# Side-chain choices in a minibinder against an NtrC family regulator

The binder covers a target surface where exposed hydrophobic side chains sit among acidic ones, along a helix and its neighboring loops. The target is a DNA-binding NtrC family response regulator from Alphaproteobacteria, and the binder has 86 residues.

Target sequence: MVDAPLHGCRVLVIEDEFLLADELADALRDAGAMVLGPVGTVQHAIDLIRAEARIDCAVVDVNLGGEMVFPAAELLQTRGIPFFFTTGYDASALPPSFRTVLRCEKPVDLRRLQQAISAMHSDRPEGGTVMRVPTPNR

Starting binder: PPRTLEELEAKLERFVERYRRFFGREYNPLELMFPAFREALEEAGGDVEEAGRLFLAKVDRQPGVSPEIRRRVERFIERVERLLLQ

Computed backbone of the complex, before any changes:
């Protein structure tokens, strides 16, 4: 049988490159998730976050075509929705309020992404502190 | 069941709809690729891999296609082929 480790998980994808966003969404659906979006702009992300009653977690690119995702990320924090960044940026490029949010380096390893989402779904969010799986060095 | 041209075109139309929803009212250069790919698919008689090859060949004949644009076209073809062959 198909393994569906994310079944029942409603995952928001915020990524500005459509082909990457669609590929990510497809992989998440194959793992059993219900994908919200994907959306490629900060405003579309904000609109979706406001409209959706339940978002279990989010996969969030920091730079959306030159626009920084932080207003949408603040809304996710306000709603207590766990998320992690997919980014090529150093942590030093993040505002202090986001420095503890886990980062998954691009290109996104879909296996590690699935593991991170599973961990966040089974562990209630406490400011995003459970995400040590994507960087298991040391 | 075997993939007919009609089934492939329906899959492509659903992909186009996801693409349009993603960008909303804003036009994106990839939007122009869908009619050309549909023509290649029809020209190939529903052979998805040949359609991809025909489409790329048409792009390669265009003057001024930068390496970055060509890489975006290749990613477009790869994604559409995977979708249609599922």

All structures and effects on binding described here come from computation, and none has been measured. Each variant makes one mutation in the incumbent, the best binder so far, which stays in place unless a replacement is stated.

## 1. F22W

Problem: How does tryptophan fare at binder loop position 22?

Solution: Predicted affinity is lower with F22W. The phenylalanine nestles among target D16, F18, A21, P38, V39 and G40, whereas the variant cannot be placed reliably. The larger ring may not fit.

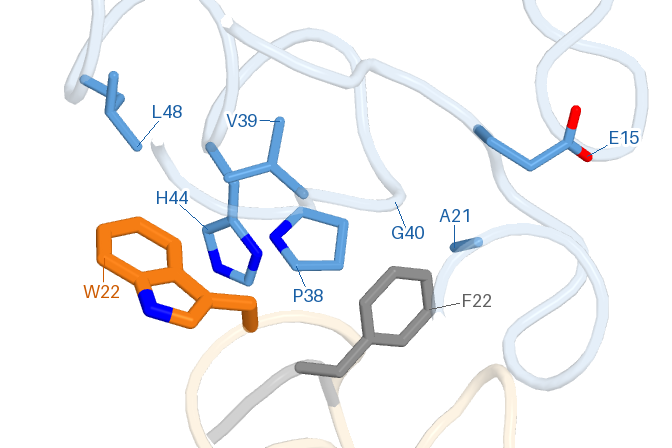
F22W near target A21, P38 and V39, with the old side chain gray, the new one orange and target residues blue. Each close-up shows one of several predicted models, with close polar atoms joined by dashes; the text goes by what most predictions agree on, which may be fewer bonds.

## 2. F23P

Problem: What does proline do at the next binder loop position?

Solution: F23P is expected to be a much stronger binder and becomes the incumbent. Phenylalanine touched target F18; proline instead rests against target V39 and H44, with a backbone-to-backbone hydrogen bond to G40. Binder R18 and L30 gain contact with target F18, and binder F15 with target L19, suggesting closer seating overall.

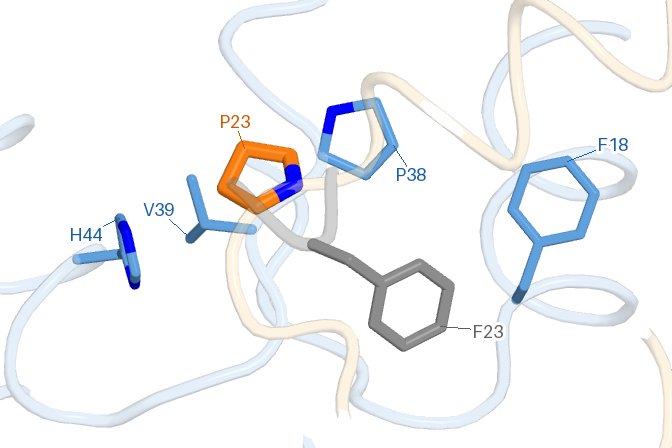
F23P with target F18, P38, V39 and H44.

## 3. F76Q

Problem: What follows from glutamine at position 76 in binder helix 4?

Solution: F76Q is predicted to be strongly deleterious. The ring lay against target L19, and without it no dependable binding arrangement emerges. A polar amide probably covers leucine poorly.

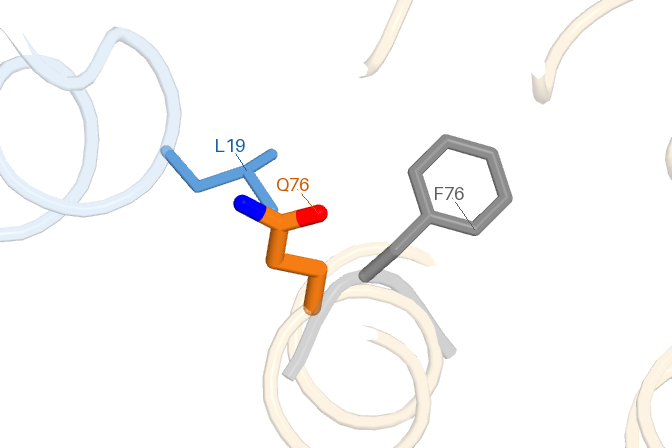
F76Q, overlaid on the earlier pose, beside target L19.

## 4. F15N

Problem: How does asparagine compare at position 15 in binder helix 1?

Solution: F15N is a far poorer predicted binder. Phenylalanine spanned target F18, L19 and D22, a surface the short, polar asparagine probably cannot cover. The variant's placement is uncertain.

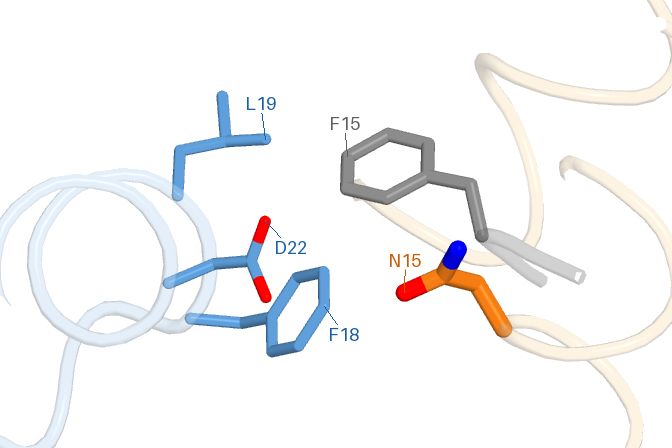
F15N, overlaid on the earlier pose, with target F18, L19 and D22.

## 5. P23I

Problem: What happens when isoleucine replaces binder P23?

Solution: Predicted affinity is much lower with P23I. Proline's fit against target V39, G40 and H44 gives way to an unreliable model, suggesting that hydrophobicity alone is insufficient in this loop.

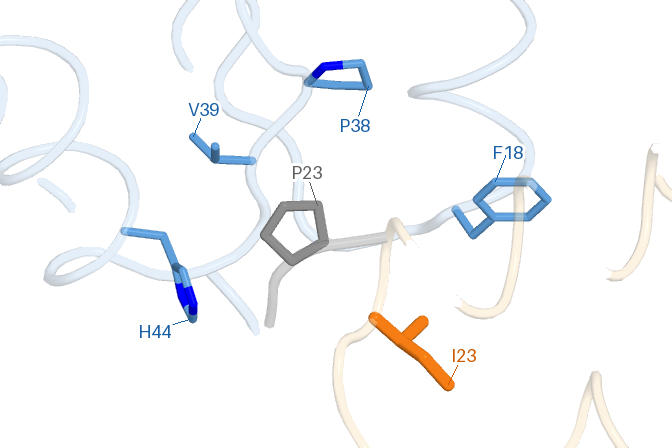
P23I, overlaid on the earlier pose, near target V39 and H44.

## 6. P23L

Problem: How does leucine fare at the same position?

Solution: P23L is also expected to be a much weaker binder, with no trustworthy placement. Unlike leucine, isoleucine or phenylalanine, proline may hold the loop in shape for its hydrogen bond to target G40.

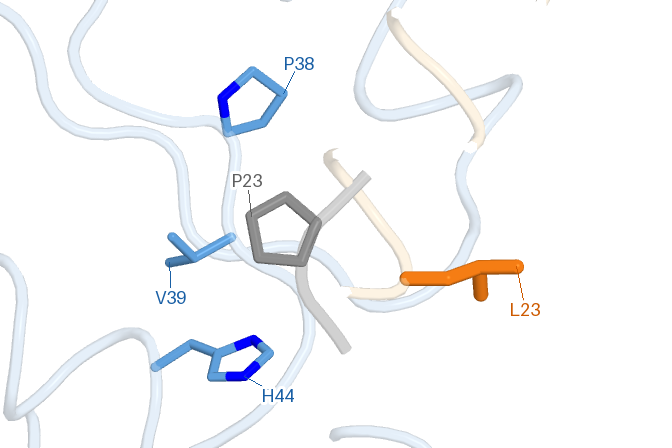
P23L with target P38, V39 and H44.

## 7. F15I

Problem: What is the effect of isoleucine at binder position 15?

Solution: F15I is predicted to be deleterious. Isoleucine still touches target F18 but misses L19 and D22. Other contacts shift too: binder R79 gains a salt bridge to target E17 but loses its hydrogen bond to the target D22 backbone. The smaller hydrophobe seems only a partial substitute.

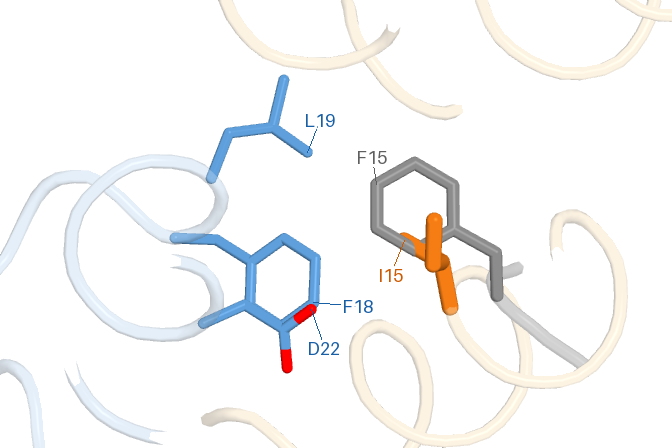
F15I with target F18, L19 and D22.

## 8. F22K

Problem: How does lysine perform at binder position 22?

Solution: F22K has far lower predicted affinity, and its position on the target is unresolved. Although target D16 is nearby, the surface formed by target F18, A21, P38 and V39 probably suits a nonpolar ring better than a charge.

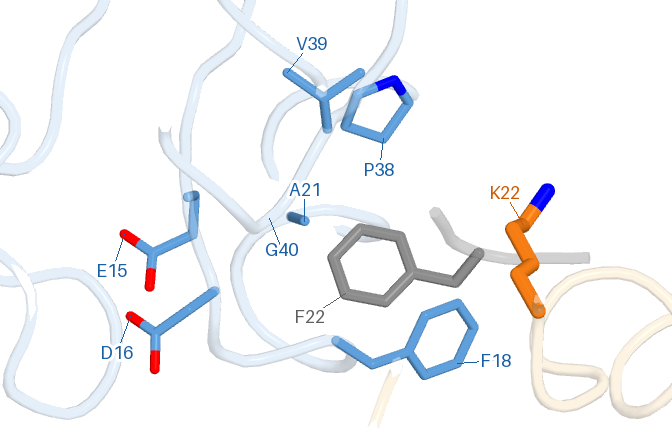
F22K, overlaid on the earlier pose, near target D16, F18 and P38.

## 9. R79K

Problem: What comes of exchanging arginine for lysine at position 79 in binder helix 4?

Solution: R79K is a poorer predicted binder. Salt bridges to target D22 and D26 survive, but the hydrogen bond to the D22 backbone and the packing against target E23 and D26 disappear. Arginine's broad guanidinium group apparently supplies more than charge.

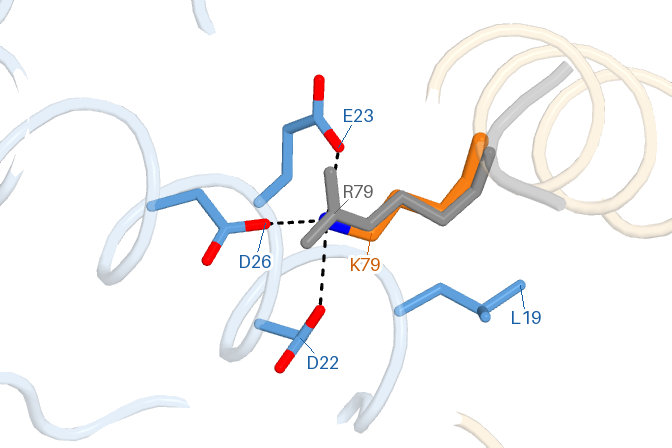
R79K with target L19, D22, E23 and D26.

## 10. R75L

Problem: What does leucine do at position 75 in the same helix?

Solution: R75L is predicted to be roughly neutral and is not kept. Arginine's salt bridge to target E17 is lost, and leucine makes no lasting contact, so that bridge seems to contribute little.

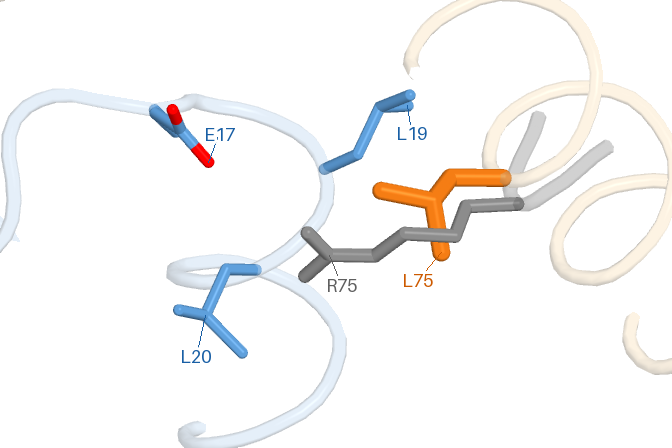
R75L with target E17, L19 and L20.

## 11. Y27N

Problem: How does asparagine fare at binder loop position 27?

Solution: Predicted affinity is higher, and Y27N joins F23P in the incumbent. Tyrosine had no persistent contact, and asparagine only grazes target D16, G40, T41, L64 and G65. Binder R79 gains contact with target L19, but these small changes do not clearly explain the improvement.

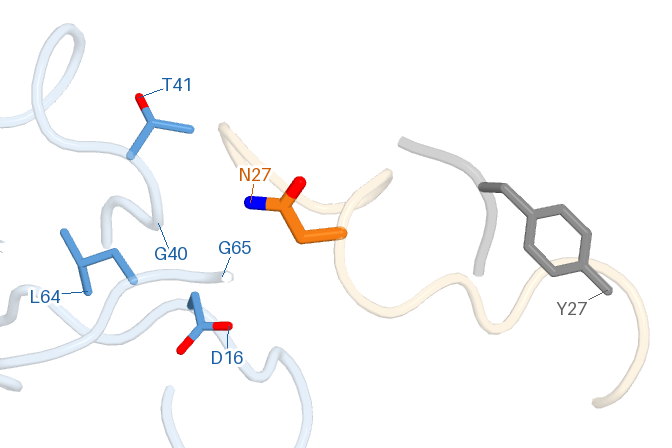
Y27N near target D16, T41 and L64, with the old binder overlaid on the new pose.

## 12. F15H

Problem: What happens with histidine at binder position 15?

Solution: F15H is expected to be a much weaker binder. Histidine keeps contact with target F18 and trades packing against target D22 for a hydrogen bond. Together with asparagine and isoleucine, it suggests that this site prefers a large nonpolar side chain.

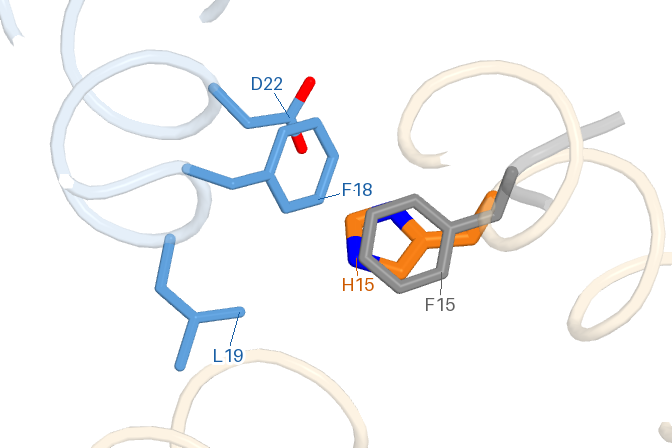
F15H with target F18, L19 and D22.

## 13. Y19Q

Problem: What follows from glutamine at position 19 in binder helix 1?

Solution: Y19Q is predicted to be highly deleterious. Both residues touch target F18, and binder R25 even gains contact with target G65, so the contacts leave the loss unexplained.

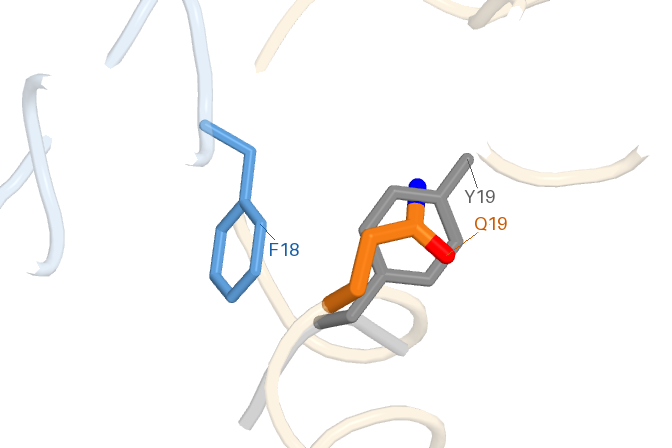
Y19Q beside target F18.

## 14. Y19V

Problem: How does valine compare with that tyrosine?

Solution: Y19V is a far poorer predicted binder. Valine still meets target F18, but binder F15 loses target D22 and binder F76 loses target L19. Tyrosine's ring may support the surrounding interface in a way neither replacement can.

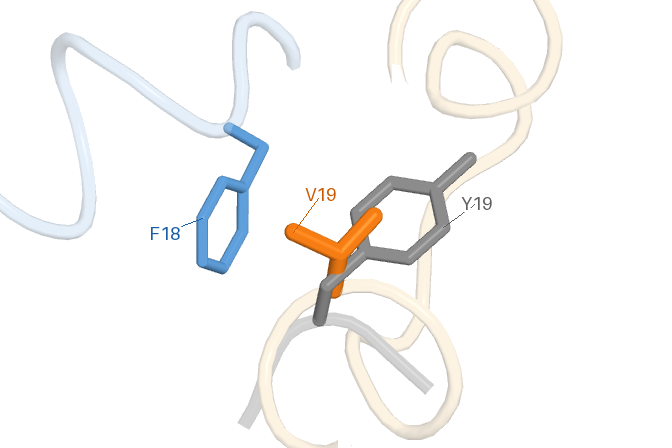
Y19V beside target F18.

## 15. R18K

Problem: What does lysine do at position 18 in binder helix 1?

Solution: Predicted affinity is lower with R18K. Lysine, like arginine, lies against target F18 and forms a salt bridge with target D22, so the contacts offer no clear reason.

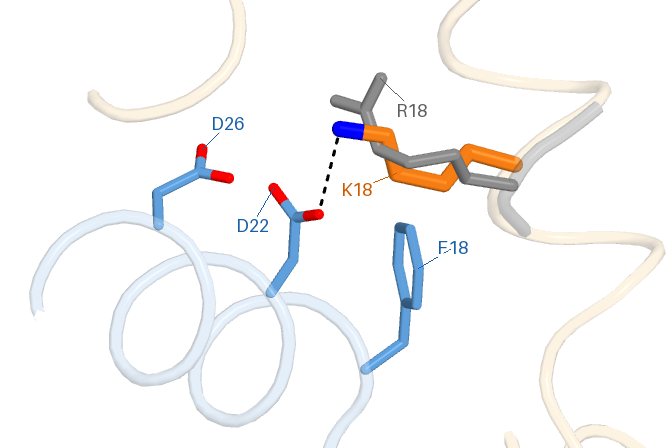
R18K with target F18, D22 and D26.

## 16. F22Y

Problem: What is the effect of adding a hydroxyl to binder F22?

Solution: F22Y is expected to be a far weaker binder. Tyrosine gains a hydrogen bond to the backbone of target E15 but loses contact with target D16 and V39. Accommodating the hydroxyl may displace the ring from a snug site.

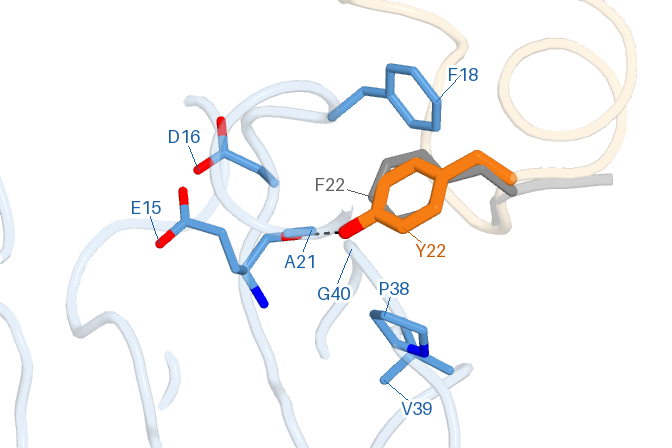
F22Y near target E15, D16, F18 and V39.

## 17. L30Y

Problem: How does tyrosine fare at position 30 in binder helix 2?

Solution: L30Y is predicted to be beneficial and enters the incumbent. Tyrosine retains leucine's contacts with target F18 and L19, adding packing and a hydrogen bond with target E17. A ring with a polar tip plausibly suits this boundary between hydrophobic and acidic surface. Binder N28 also engages target F18, while binder R72 takes over the E17 salt bridge from binder R75.

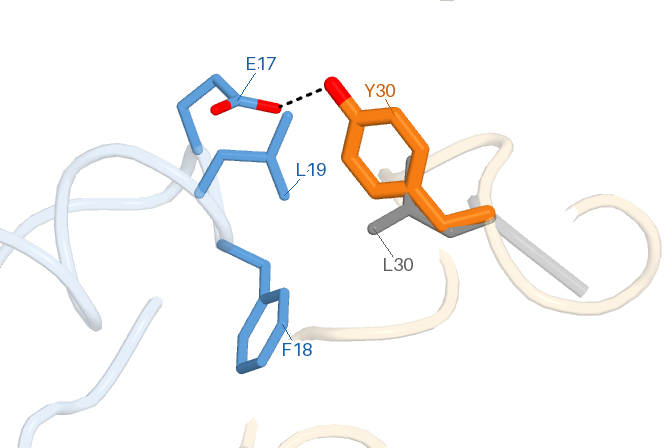
L30Y with target E17, F18 and L19.

## 18. F22K

Problem: With binder N27 and Y30 in place, how does lysine perform at position 22?

Solution: F22K again has much lower predicted affinity. No reliable arrangement replaces the ring's fit between target F18, A21 and the P38–G40 loop, so the site's apparent preference for phenylalanine persists.

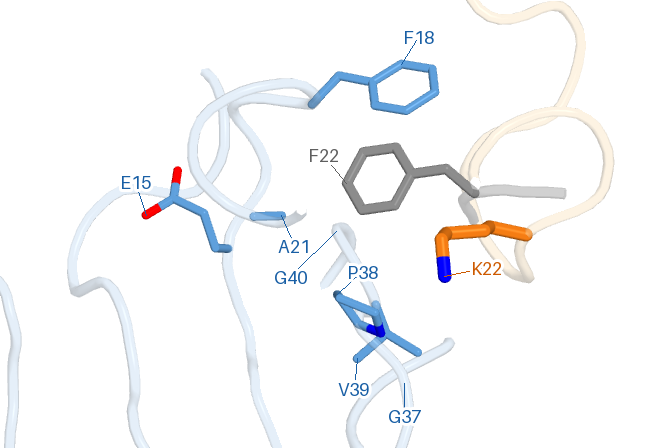
F22K near target F18, A21, P38 and V39.

## The best design and what the target wants

The best design is F23P+Y27N+L30Y, with far higher predicted affinity than the start and a confidently modelled interface.

Final binder: PPRTLEELEAKLERFVERYRRFPGRENNPYELMFPAFREALEEAGGDVEEAGRLFLAKVDRQPGVSPEIRRRVERFIERVERLLLQ

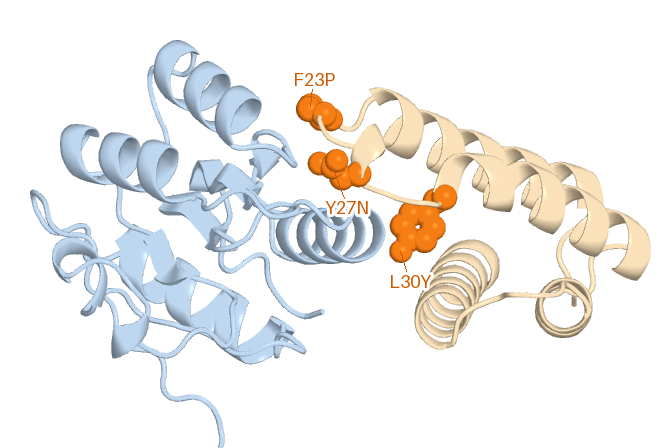
The final complex, with the target pale blue, the binder pale orange and the side chains of F23P+Y27N+L30Y as orange spheres.

The predictions favor surrounding target F18 and L19 with aromatic side chains: binder F15, Y19, F22, Y30 and F76. Of these, Y30 also offers a hydrogen bond to target E17. In the binder loop, they favor phenylalanine at 22, proline at 23 against target V39, G40 and H44, and, for less clear reasons, asparagine over tyrosine at 27.

Along the acidic edge, arginine is preferred to lysine at binder positions 18 and 79, which both pair with target D22, with R79 also reaching target D26. Binder R72 and R82 pair with target E17 and E23, respectively, though neither is tested by mutation.

The predictions argue against added bulk or charge at binder position 22, replacing proline at 23, and smaller or more polar residues at 15, 19 and 76. At 15 and 22, a new hydrogen bond does not appear to make up for lost packing.